Student: The target is a DUF2218 domain-containing protein from Kribbella.

Target sequence: MAVVEALVETDRAARYVEQLSRHFGHMPGGMRLLAETPEELVIDLGGATWRIRAEDGGLALRVEADAERLDEVSAHVAERIEQIGRRDGLAVRWQPATD

Starting minibinder sequence: MKLSKKELKEIARQAIQELIDRGYVKKKYFDRIWKNGLYKVYQGKWDVSVGFVLPFMKSKRNPNRPAIIWAYYDLDDKMFVIDDGDLFQ

Predicted complex (target, then binder):
């Protein structure tokens, strides 16, 4: 398992967490919401885990996947965040996790 | 602030038109989506989400299921944001 993280700067972090919670909590299909609080989501992406947390400076994203899948999975996560946050100009820059 | 069922249904209608205006769905499918209720509507604190499960389109990300598209109507800005990730690889 390999991990990447990003902090997406926004003053609308809580809004995005709620929006994504509705998306994953009410959809048919293969993605599953593993954990939910007003500030954090943990989503199963089918052998990969996506964590989203609202923080003071923005959205904290974390993706854990097999090393050979990490680039693909993290790219899909980034695309979804940037698409949903297009109006606010959200940009995801992944960094390897040091923890 | 809770919107009425009539107001939420009108936002859903506008979401369908938004998909058409942005070119995600052809105009001829409006009645099929609207009359067959191929959407679910959810109100949150800041927006109204309209989720579409479209049986006439396959997901580009998972060909074993229909395409899923979300429209988010921001209650402050009165604008839609579209999540179209299922339509692209």
């Amino acid at each position: 398992m390999a991990v990447v993280e990003a902090l997406v700067e926004t003053d609308r972090a809580a809004r995005y967490v709620e929006q994504l919670s509705r998306h994953f909590g009410h959809m048919p299909g293969g993605m599953r919401l593993l954990a939910e609080t007003p500030e954090e989501l943990v989503i199963d992406l089918g052998g990969a885990t996506w964590r989203i947390r609202a923080e003071d400076g923005g959205l904290a994203l974390r993706v854990e996947a097999d090393a050979e899948r990490l680039d693909e999975v993290s790219a899909h996560v980034a695309e979804r965040i940037e698409q949903i946050g297009r109006r606010d100009g959200l940009a995801v820059r992944w960094q390897p996790a040091t923890d | 602030m809770k919107l009425s069922k009539k107001e939420l249904k009108e936002i859903a209608r506008q979401a369908i038109q938004e998909l058409i205006d942005r070119g995600y769905v052809k105009k001829k499918y409006f009645d099929r989506i609207w009359k067959n209720g191929l959407y679910k509507v959810y109100q949150g604190k800041w927006d109204v989400s309209v989720g579409f499960v479209l049986p006439f389109m396959k997901s580009k990300r998972n060909p074993n299921r229909p395409a899923i598209i979300w429209a988010y109507y921001d209650l402050d800005d009165k604008m839609f944001v579209i999540d179209d990730g299922d339509l692209f690889q």

All structures and effects on binding here are computed predictions, plausible perhaps, but not measured.

What does Y72N do in the binder's third strand?

Tutor: Y72 rests against the target's Q19. The substitution is predicted to be neutral, so the starting design remains the running best. The asparagine hydrogen-bonds to target H23 instead, and nearby the binder's W70 loses touch with target M27. The new polar contact may offset the lost ring.

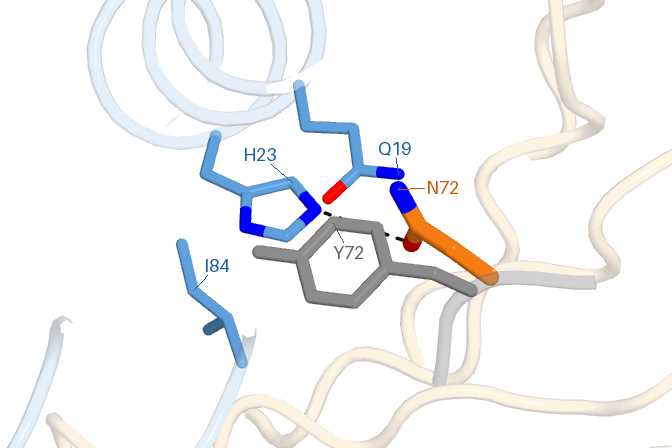
Y72N with target Q19, H23 and I84; the old side chain is gray, the new one orange and the target's residues blue. The close-ups each come from a single predicted structure, whose polar contacts are dashed; the text goes by what most predictions agree on, which may be fewer bonds.

Student: What about R22E, in the binder's first helix?

Tutor: This arginine has no lasting contact with the target. Predicted affinity rises, and the mutant becomes the running best. The glutamate forms a salt bridge with target R86, while the binder's Y39 gains a hydrogen bond to the backbone of target H26. Offering an acid instead of a base to this arginine-rich surface is the likely benefit.

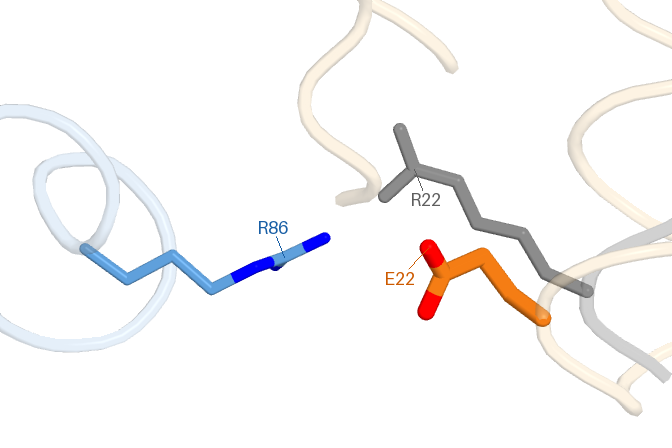
The binder's R22E substitution, shown with target R86.

Student: With R22E carried forward, how does V81Q fare?

Tutor: V81, in the binder's fourth strand, sits against target I84 and R87. Glutamine is predicted to be deleterious. The mutant cannot be placed reliably on the target, so there are no new contacts to read. A longer, flexible, polar side chain probably fits poorly beside the hydrophobic I84.

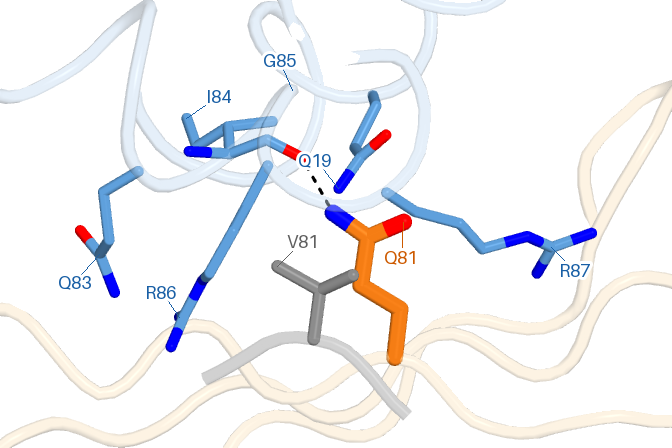
V81Q with target Q19, Q83, I84, G85, R86 and R87.

Student: And I82E, one position along the strand?

Tutor: The binder's I82 makes a backbone hydrogen bond with target Q83. With glutamate, predicted affinity falls, and no dependable bound arrangement emerges. A backbone bond does not require isoleucine, so that contact alone does not explain the loss. Perhaps the hydrophobic side chain helps hold the strand in position.

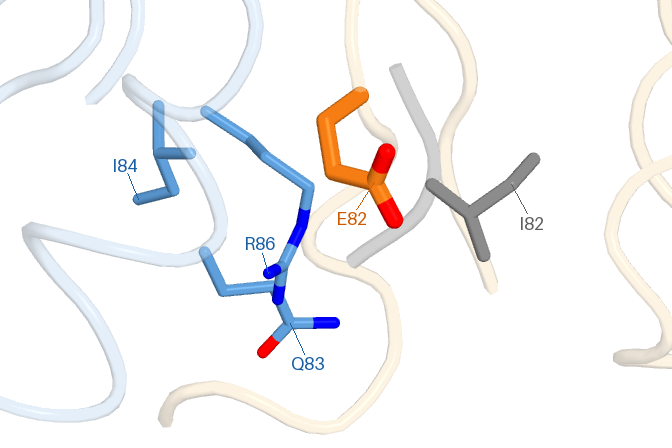
I82E alongside target Q83, I84 and R86.

Student: What happens with Y24S?

Tutor: Y24 lies in a binder loop and only grazes target Q83. Predicted affinity falls, and the binder's placement becomes uncertain. So faint a contact hardly accounts for that. The ring may support the binder's own structure in a way that a small serine cannot.

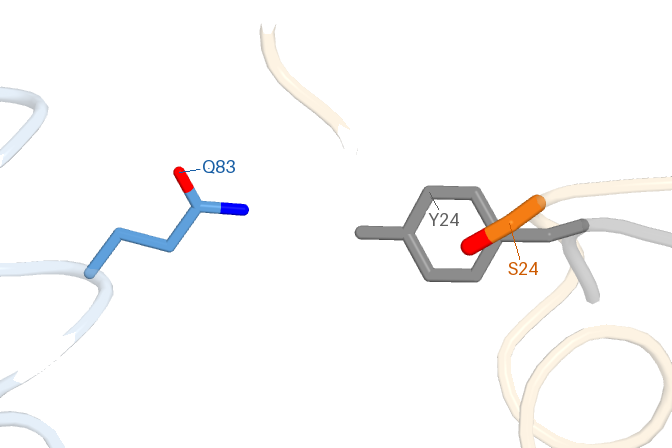
Y24S shown with target Q83.

Student: How about W46L, in another binder loop?

Tutor: In the running best, W46 lies against R15 and E18 on a target helix. The substitution is predicted to be deleterious, leaving no trustworthy model of the complex. Tryptophan offers a broad, flat face to the carbon stems of charged side chains, and leucine, though also hydrophobic, probably covers too little of them.

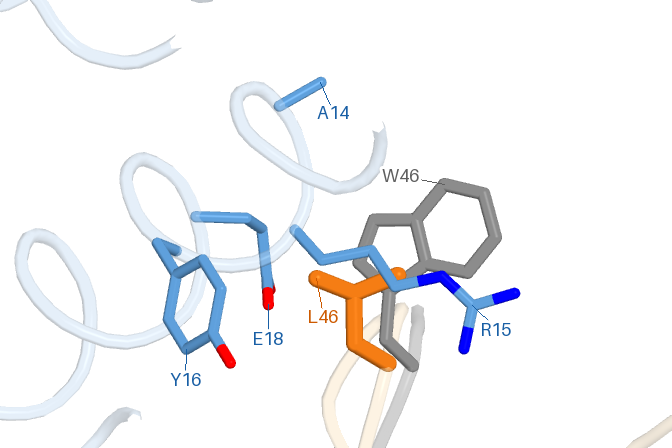
W46L laid onto the earlier design's pose, with target A14, R15, Y16 and E18.

Student: Back at binder position 82, what does I82D do?

Tutor: It replaces the same isoleucine whose backbone bonds to target Q83. Predicted affinity falls sharply, and the binding mode is unresolved. Both acids do badly here, which suggests a need for hydrophobic character. Aspartate is also poorly suited to strands, which could explain its larger penalty.

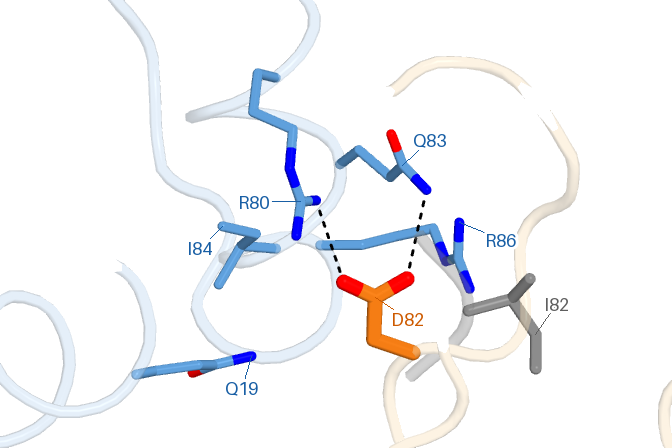
I82D with target Q19, R80, Q83, I84 and R86.

Student: What is the prediction for Y72Q?

Tutor: In the running best, the binder's Y72 touches target Q19 and also hydrogen-bonds to target H23. Glutamine is predicted to be deleterious, with no well-defined position for the binder. Since asparagine is tolerated in the starting design, the ring is not always required. Glutamine's extra length may misplace its amide, though the two mutants also differ in whether they carry R22E.

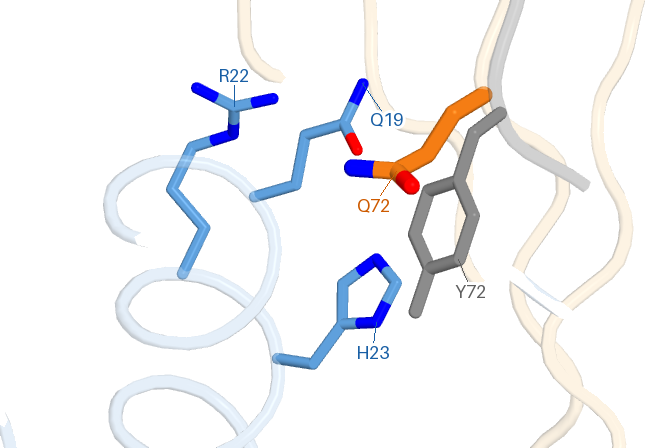
Y72Q beside target Q19, R22 and H23.

Student: And M79A, in the binder's fourth strand?

Tutor: M79 leans on target R87. Predicted affinity rises greatly, making R22E/M79A the running best. Alanine still touches R87, and the binder's D77 now does too. The binder's D47 gains a hydrogen bond to target Q19, although its F80 loses a backbone bond to R87. Methionine may be too bulky for this spot, so that trimming it lets the surfaces settle together.

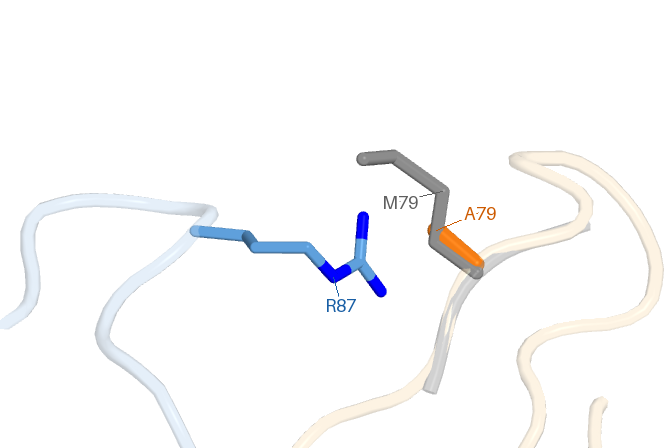
M79A shown with target R87.

Student: On that background, what does W70N do?

Tutor: W70, in the binder's third strand, covers target H23 and M27. This substitution is predicted to be strongly deleterious, and the mutant has no convincing fit to the target. Asparagine can donate a hydrogen bond as tryptophan can, so the likelier problem is the loss of a large aromatic surface against the histidine and methionine.

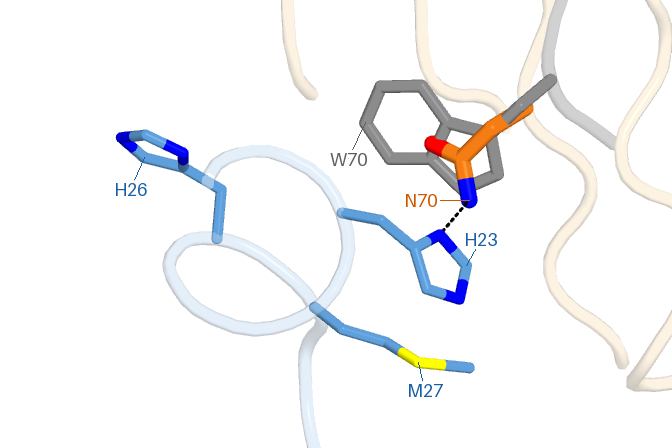
W70N with target H23, H26 and M27.

Student: How does G51L fare, in the binder's second strand?

Tutor: G51 has no side chain and makes no consistent contact with the target. There is a large rise in predicted affinity, and R22E/M79A/G51L becomes the running best. The leucine meets P28 in a target loop. The binder's W70 gains a hydrogen bond to target H23 and contact with target H26, while its Y39 lets go of H26 and P28. Leucine probably fills empty space against the proline ring, and it may also steady the strand better than glycine.

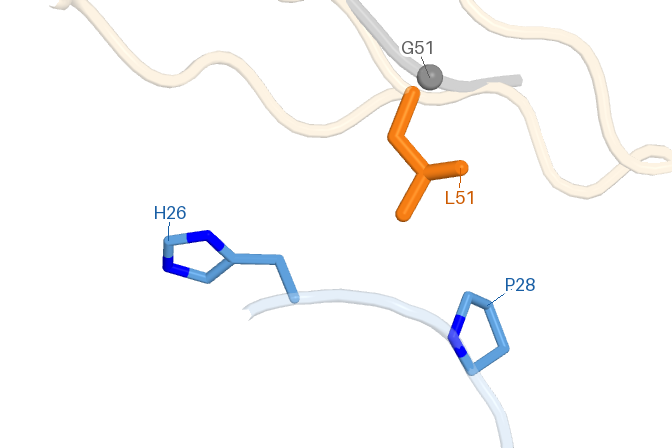
G51L alongside target H26 and P28.

Student: What about I68W, in the third strand?

Tutor: The binder's I68 also touches target P28. Predicted affinity falls, so isoleucine stays. Tryptophan spreads across target M27, P28 and G29, but other contacts go: binder Y72 with target R80, binder L87 with target E79, and binder F88 with target W50. The bulky ring may shift the binder on its site, though the contacts alone do not settle the cause.

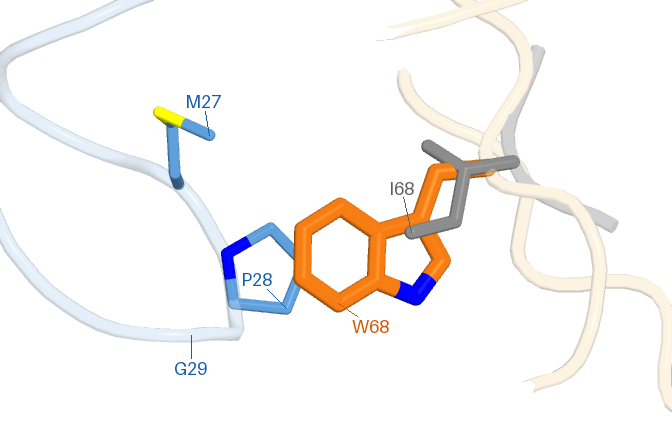
I68W with target M27, P28 and G29.

Student: Returning to binder position 81, what does V81T do?

Tutor: The valine lies against target I84 and R87. Predicted affinity is essentially unchanged, and the running best keeps valine. Threonine holds the contact with I84 and hydrogen-bonds to R87. Taken with V81Q, this suggests that a compact, branched shape matters more here than being strictly nonpolar.

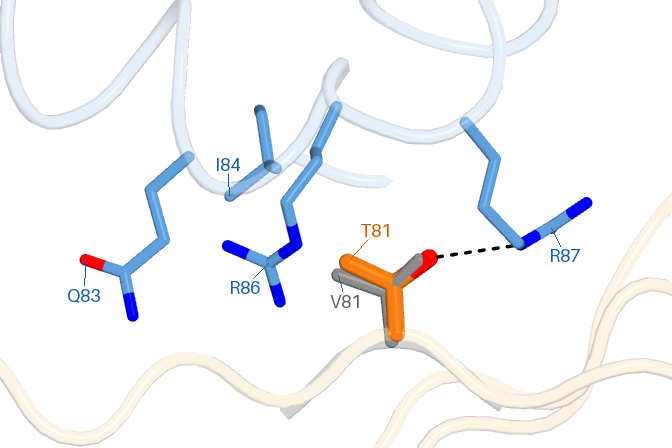
V81T with target Q83, I84, R86 and R87.

Student: And A79V?

Tutor: The binder's A79 touches target R87. Valine is predicted to be neutral, so alanine is retained. The new side chain meets the same arginine. There seems to be room for either short residue, and methionine's disadvantage may come from its length and flexibility.

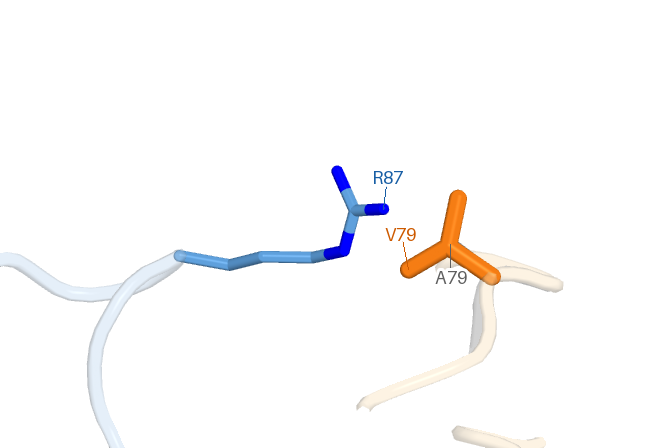
A79V beside target R87.

Student: What happens with F88W, near the binder's C terminus?

Tutor: F88 nestles among target F24, L45, W50, H76, V77 and R80, a largely hydrophobic patch. Predicted affinity holds about level, and the substitution is not carried forward. Tryptophan keeps F24, W50 and R80, but trades the others for target H23 and M27. The patch appears to accept either aromatic ring, with no net reward for the larger one.

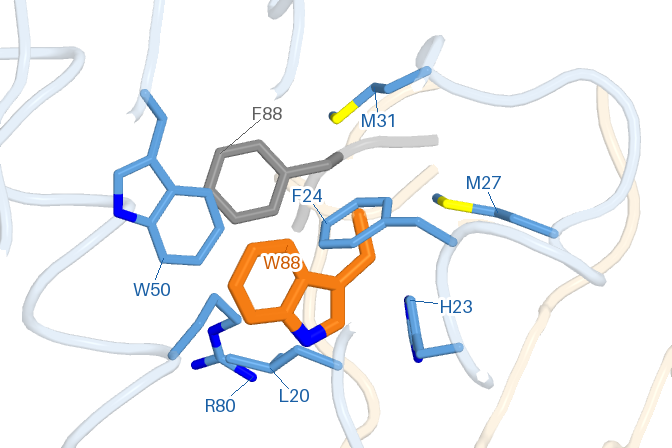
F88W with target L20, H23, F24, M27, M31, W50 and R80.

Student: How about K45R?

Tutor: K45, in a binder loop, hydrogen-bonds to target E18 through its backbone. The substitution is predicted to be neutral, leaving the running best as it is. Arginine preserves that bond, lies along E18 and forms a salt bridge with it. The charged pair may gain little more than it pays to shed water and restrain a flexible side chain.

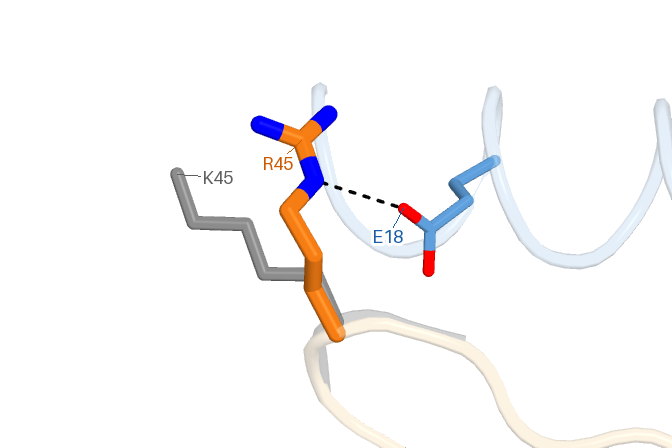
K45R shown with target E18.

Student: And K45Q at the same position?

Tutor: Again the lysine's contact is its backbone bond to target E18. Predicted affinity hardly moves, so lysine stays. Glutamine makes the same bond without a positive charge. With lysine, arginine and glutamine performing alike, the backbone is probably what counts here.

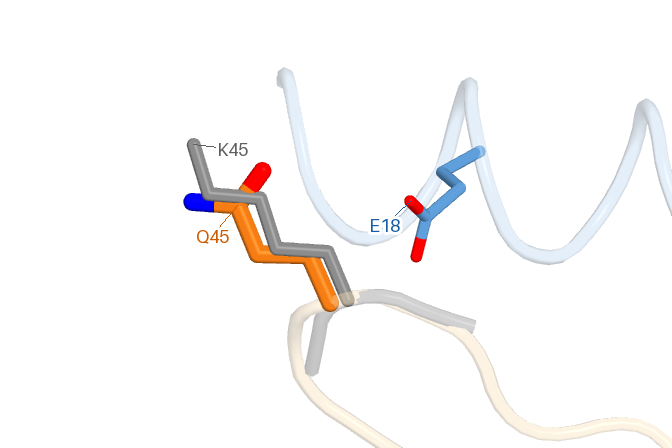
K45Q shown with target E18.

Student: What does S49E do in the binder's second strand?

Tutor: S49 sits against the target's R22 and hydrogen-bonds to it. Glutamate is predicted to be deleterious and is not kept. It touches target R22 and H26, making a salt bridge with the first and a hydrogen bond with the second. However, the binder's L51 leaves target P28, and its D47 and W70 lose their hydrogen bonds to target Q19 and H23, respectively. The longer side chain seems to win its own contacts at its neighbours' expense.

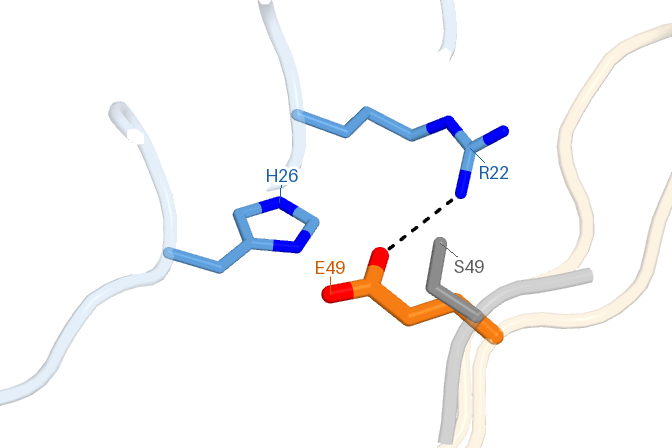
S49E with target R22 and H26.

Student: Which design is best overall?

Tutor: It is R22E/M79A/G51L, with a confidently modelled interface and a predicted affinity far above that of the starting design.

Final sequence: MKLSKKELKEIARQAIQELIDEGYVKKKYFDRIWKNGLYKVYQGKWDVSVLFVLPFMKSKRNPNRPAIIWAYYDLDDKAFVIDDGDLFQ

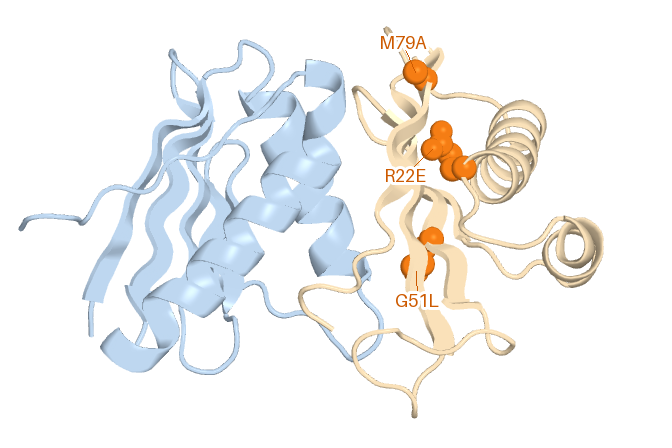
The whole final complex, with the target pale blue, the binder pale orange and the side chains that differ from the start as orange spheres.

Student: So what does this target want from a binder?

Tutor: The predictions favor well-fitted nonpolar side chains, accompanied by acids that meet the target's arginines. On the binder, that means tryptophan at 46 against target A14, R15 and E18, tryptophan at 70 against target H23 and H26, and medium-sized aliphatic residues at 51 and 68 against target P28. Facing target I84 and R87, compact residues do best: alanine or valine at binder position 79, and valine or threonine at 81. Either phenylalanine or tryptophan at binder position 88 serves the patch around target F24 and W50.

For charge, the predictions favor glutamate at binder position 22, opposite target R86. The binder's D47, D74, D76, D77 and D83 also pair with target arginines in the model, although no mutant tests them. Binder position 45 tolerates several long polar side chains.

The predictions argue against shrinking the binder's W46, W70 or Y24, replacing I82 with an acid, or putting glutamine at 72. They also disfavor the longer or bulkier side chains seen at binder positions 49, 68, 79 and 81. An added contact, even a salt bridge, need not raise predicted affinity, especially if it disturbs the contacts around it.